# Fitting a minibinder to ribosomal protein uL23c

A lysine near the target's C terminus, held between binder glutamates, marked one edge of our site. The target was large ribosomal subunit protein uL23c from Ceramiales, and the binder had 88 residues. Every structure and binding change here was computed rather than measured.

The target: MKKNNIENIIDLIKDPIITDKTTKNIENNVYYFNVQRKSNKENIKKAIEYIFNVEVKTVNTLNSSPKTKTVGKNKGNLTRYKKAIVKLKDGHRIKLFEDN

The starting binder: PVEDEMEAAIEFAAEGKVEEYRESAGRVRNRLYRAGLTRRNIRIIKKLFRLAKRLLKVLVRGEVSPENRAELRQMGWDILAEVREALQ

Co-folded model of the target and the binder:
Amino acid sequence: MKKNNIENIIDLIKDPIITDKTTKNIENNVYYFNVQRKSNKENIKKAIEYIFNVEVKTVNTLNSSPKTKTVGKNKGNLTRYKKAIVKLKDGHRIKLFEDN
Amino acid sequence: PVEDEMEAAIEFAAEGKVEEYRESAGRVRNRLYRAGLTRRNIRIIKKLFRLAKRLLKVLVRGEVSPENRAELRQMGWDILAEVREALQ
């Protein structure tokens, strides 16, 4: 019964955002993800905690930067995702991204 | 070597050993990061994340079935092939 809810929550987290800049923020226990635009912060927190077995301190979301000043060529959807900025509680690290 | 770590990660995933998978996959990611964040290496790291998600979704339903085990191994072998190419 709760299984389908958990599977749907896992799918809210699309991909990690991996750049030199976001990787440097891992030192500050801050991680960036693309998440579904419709997701809310509470469900993003649950998903990260479940996927990585960690405790999340805060979640902030950013709308994608609009590129609406295009001259009207077939510029499709700019993104279906938004960015989530996830800070973990002290002592928690995401092992998949841990620097050793 | 990184190939051995990826092979271990594949078997941990097939056995449903999530924490062991996370640790082994993390070591693969670290080696790829130290080699450089090329487009290929970033793609491999994202596939490691997607395998972790698939493993967790399989485990929500209980034990890893033979069919799910085979799927997880195939995903892992695809990643391993890319790792071999990336680090040659």

The binder's second helix followed the target's tail from that lysine, Lys95, to Asn100. Its third helix crossed a hydrophobic patch bordered by the target's Glu7, Asp11 and Asp15. Each round began from the best design so far.

1. Per the model, F49L/R50N/K57H probably lowered affinity. In the third helix, the smaller Leu49 lost the target's Ile13, Asp15 and Leu96, while Asn50 and His57 gave up salt bridges to Asp15 and Asp11. Lost packing, lost charge or both could have been responsible.

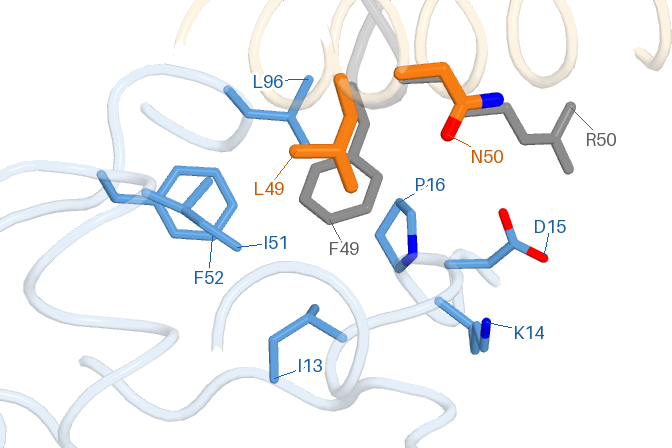
F49L/R50N near target Asp15, Pro16 and Phe52, with old side chains gray, new ones orange and target residues blue. In every panel, a dashed line is a polar contact in that particular model; the description keeps to bonds found in a majority of the models.

2. By the model's reckoning, R29M made a stronger binder, and it was kept. In the second helix, Arg29 had rested against target Phe97, whereas methionine met Leu96. A flexible, nonpolar side chain plausibly suited that leucine.

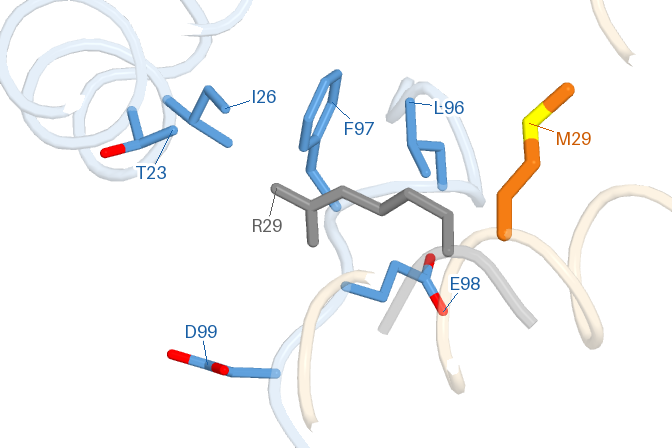
R29M beside target Leu96 and Phe97.

3. The M29W/R34H/I42F variant was predicted to bind worse than the best design so far. Trp29 traded target Leu96 for Phe97, His34 hydrogen-bonded to Asp99, and Phe42 reached Thr19. However, binder Leu37 and Lys46 lost their contacts with Ile18 and Asp15, perhaps displaced by the added bulk.

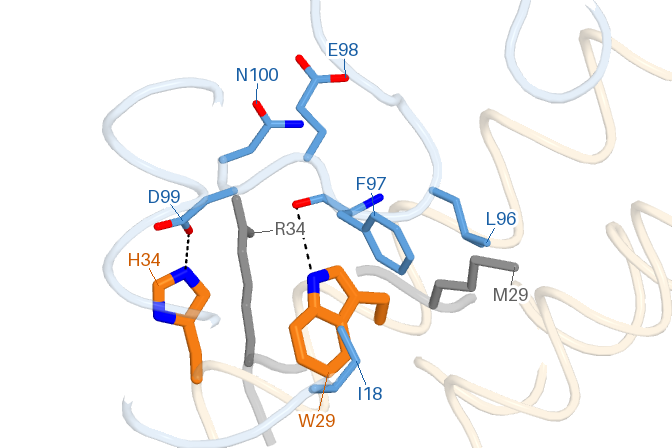
M29W/R34H near target Phe97 and Asp99.

4. M29R/Y33K probably boosted affinity, per the model, and both substitutions were carried forward. The restored Arg29 engaged target Phe97, Lys33 kept the tyrosine's contact with Thr23, and both formed salt bridges to Asp99. Only Y33K now separated this design from the start, suggesting that positive charge there suited the acidic tail.

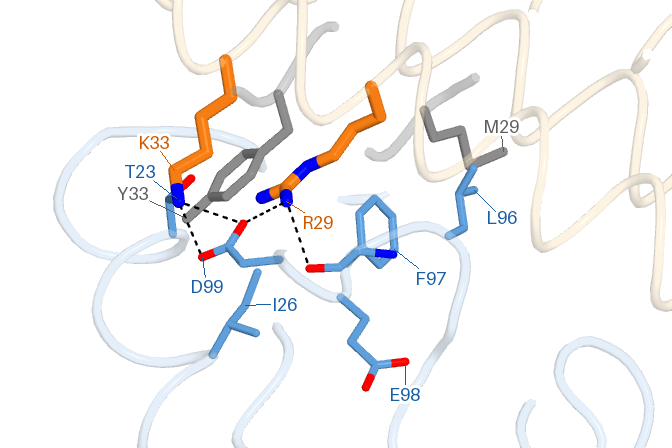
M29R/Y33K near target Thr23, Phe97 and Asp99.

5. The model reckoned G26A a weaker binder. Gly26, in the second helix, had only grazed the target, while alanine leaned on its Lys95. Farther off, binder Val60 lost target Tyr50, but the contacts did not clearly explain the decline.

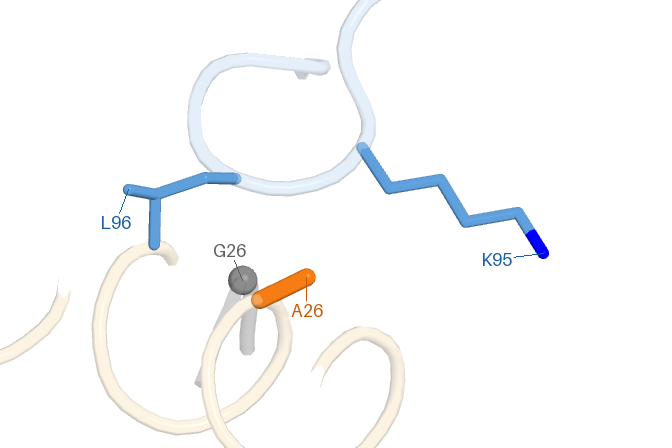
G26A beside target Lys95 and Leu96.

6. R22P/K46E/L56Y was predicted to bind far worse. The complex could not be placed reliably, so its contacts were unknown. Arg22 and Leu56 had both engaged target Ile51, and Lys46 had lain against Asp15. Proline may have disrupted the second helix, glutamate repelled Asp15, or tyrosine crowded the interface.

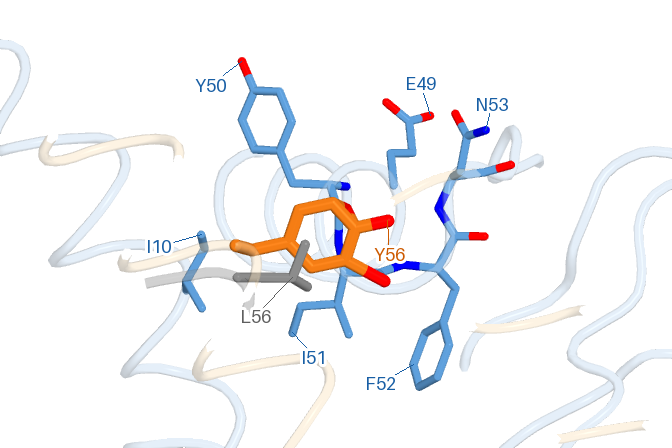
L56Y with target Tyr50 and Ile51.

7. Per the model, A25V/R61Y probably reduced affinity. Val25, like alanine, only brushed target Leu96. Tyr61 reached the target's Lys3 but replaced a salt bridge to Glu7 with a hydrogen bond, possibly a poor exchange beside an acid.

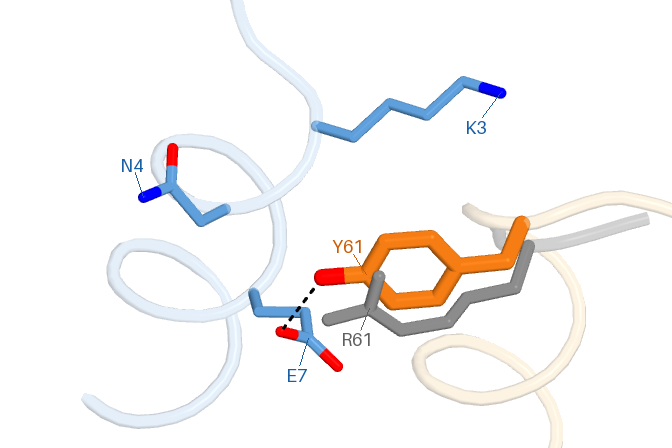
R61Y near target Lys3 and Glu7.

8. By the model's reckoning, E19G weakened binding. Glu19 had formed a salt bridge with target Lys95, and glycine made no lasting contact. The missing charge was a likely cause, though glycine may also have loosened the second helix.

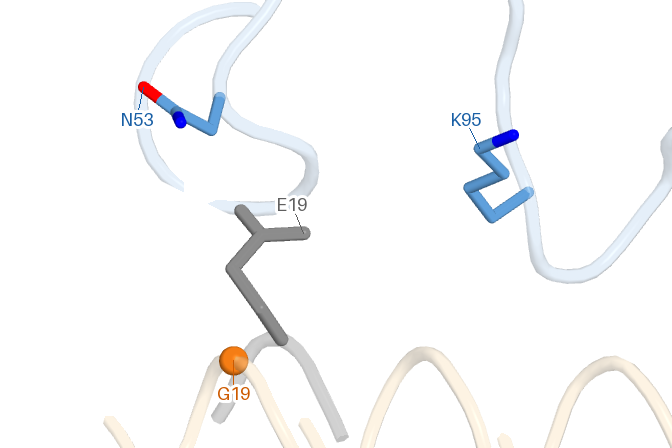
E19G near target Asn53 and Lys95.

9. R22E/G26A/V60A was a better predicted binder and became the best design so far. Glu22 largely relinquished arginine's hold on target Ile51 and Phe52 but brought negative charge near Lys95. Ala26 settled against target Leu96, and Ala60 drew back from the target's N-terminal helix. G26A alone had been unfavorable, so its effect apparently depended on the other substitutions or was outweighed by them.

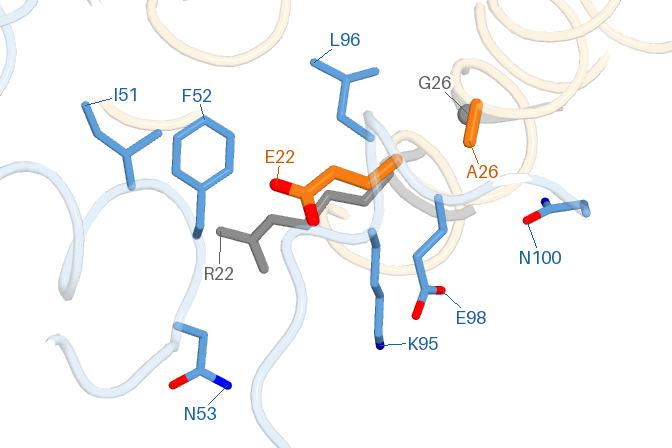
R22E/G26A near target Phe52, Lys95 and Leu96.

10. E22I/A26M/A60V probably left affinity about the same, per the model, and was not kept. Ile22 and Met26 covered target Lys95 and Leu96, and Val60 regained the N-terminal helix. Binder Glu19 lost its salt bridge, however, which may have cancelled the gain in packing.

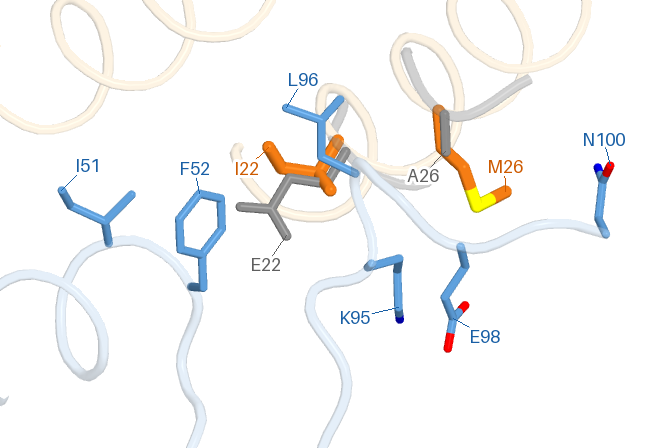
E22I/A26M beside target Lys95, Leu96 and Glu98.

11. The model judged L37P/L56R a weaker binder. In the binder's loop, proline surrendered leucine's contact with target Ile18. Arg56 added hydrogen bonds to the backbone of target Tyr50 and Ile51, but placing a charge against those hydrophobic residues may have been costly.

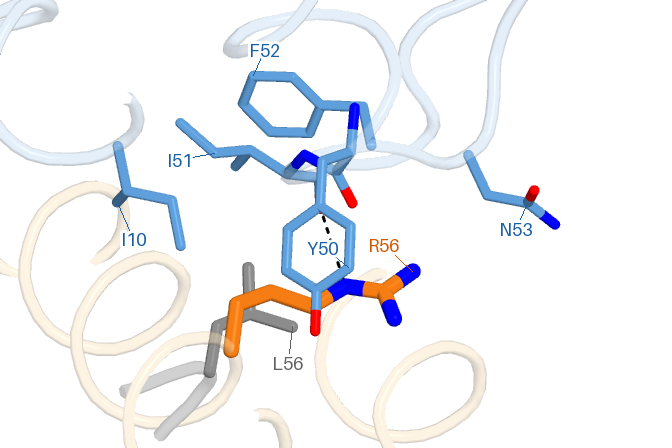
L56R beside target Tyr50 and Ile51.

12. N30R/I42L was a far worse binder in the prediction. Asn30 had hydrogen-bonded to the target's backbone at Glu98, and the longer arginine bonded at Asn100 instead. Leu42 still met target Ile18. The tail's fit may have shifted, but the contacts hardly explained so large a drop.

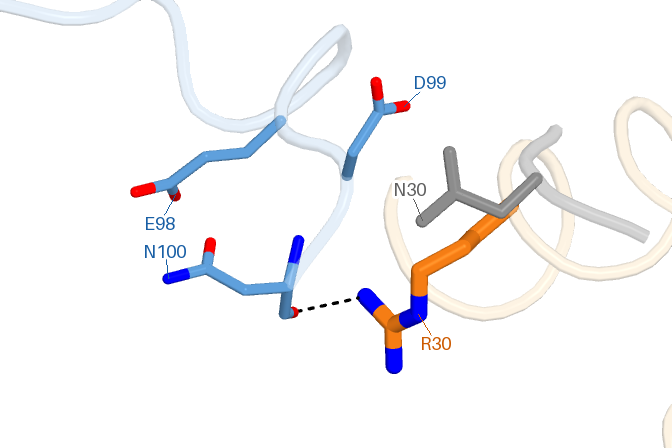
N30R near target Glu98, Asp99 and Asn100.

13. Per the model, E22L/E23W/K53L probably lowered affinity. The new leucines found target Phe52 and Ile51, but Trp23 lost the salt bridge to Lys95, and Leu53 could not keep lysine's hydrogen bond to the Ile13 backbone. Extra nonpolar contact seemingly failed to repay those polar losses.

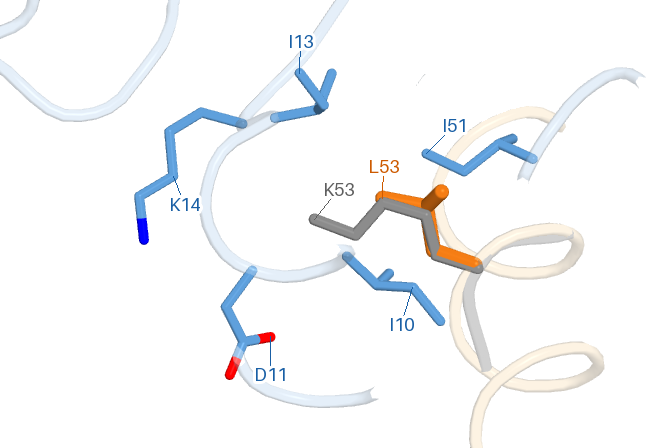
K53L near target Ile10, Ile13 and Ile51.

14. By the model's reckoning, A26H/R27T bound far more weakly. His26 left target Leu96 and hydrogen-bonded to Asn100 and the Lys95 backbone, while Thr27 lost arginine's glancing contact with Asn100. Binder Glu19 and Arg29 let go of Lys95 and Phe97, suggesting that the tail had been pushed out of place.

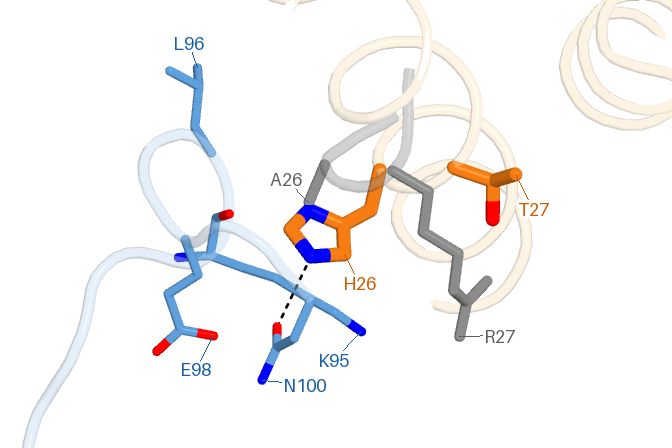
A26H/R27T near target Lys95, Glu98 and Asn100.

15. E22S was predicted to bind far worse than the best design so far. Neither side chain did more than skim the target, although binder Asn30 and Lys46 lost contact with Asp99 and Pro16. Glutamate may have attracted target Lys95 from a distance or supported the helix better; direct contacts did not account for the size of the loss.

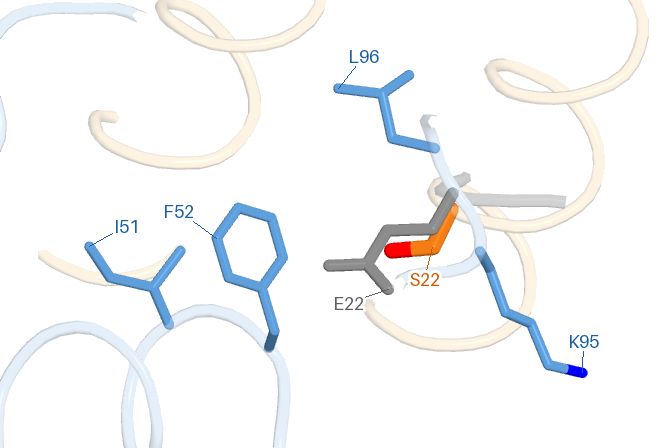
E22S near target Phe52 and Lys95.

16. Per the model, R27S/L48N probably cut affinity sharply. Arg27 had only grazed target Asn100, and Leu48 had grazed Leu96. Ser27 now brushed target Glu98, Asn48 made no lasting contact, and binder Phe49 lost Leu96. A polar residue at 48 might have unsettled the binder's own packing, but neither substitution was tried alone.

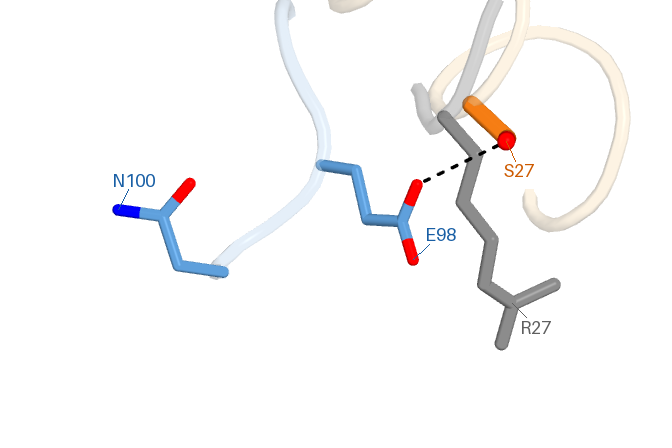
R27S near target Glu98 and Asn100.

The overall best design came from round 9 and carried R22E/G26A/Y33K/V60A. It was predicted to bind far better than the start, with a confidently modelled interface.

Its sequence: PVEDEMEAAIEFAAEGKVEEYEESAARVRNRLKRAGLTRRNIRIIKKLFRLAKRLLKVLARGEVSPENRAELRQMGWDILAEVREALQ

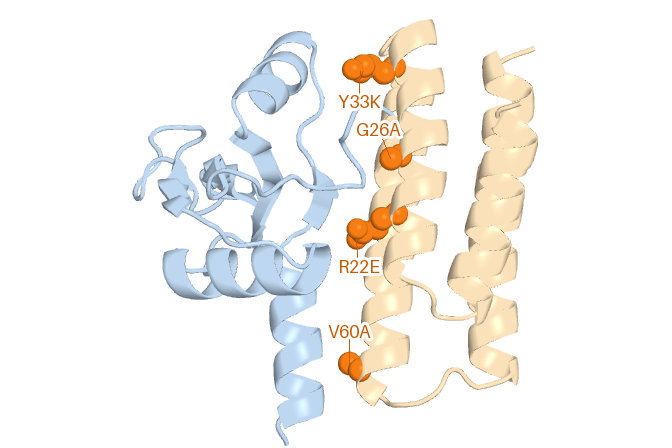
The whole final complex, with the target pale blue, the binder pale orange and side chains that differ from the start as orange spheres.

So what did this target want? Along the binder's second helix, the predictions favored matched charges: glutamates at 19, 22 and 23 around target Lys95, and Arg29 and Lys33 facing Asp99, with Asn30 bonding to the tail's backbone. Alanine at 26 was favored only alongside other substitutions.

Elsewhere, the favored design kept hydrophobic Leu37, Ile42 and Ile45 around target Ile18, aromatic Phe49 against Pro16 and Phe52, and Leu56 on Ile51. Its basic residues at 46, 50, 57 and 61 faced the target's acids, and Lys53 held the Ile13 backbone. Where these positions were varied at all, it was in combination, so their separate contributions remained uncertain.

The predictions disfavored glycine at 19, serine at 22, and combinations that removed salt bridges, introduced proline or replaced Arg27. Larger side chains that added contacts while disturbing existing ones brought no predicted gain.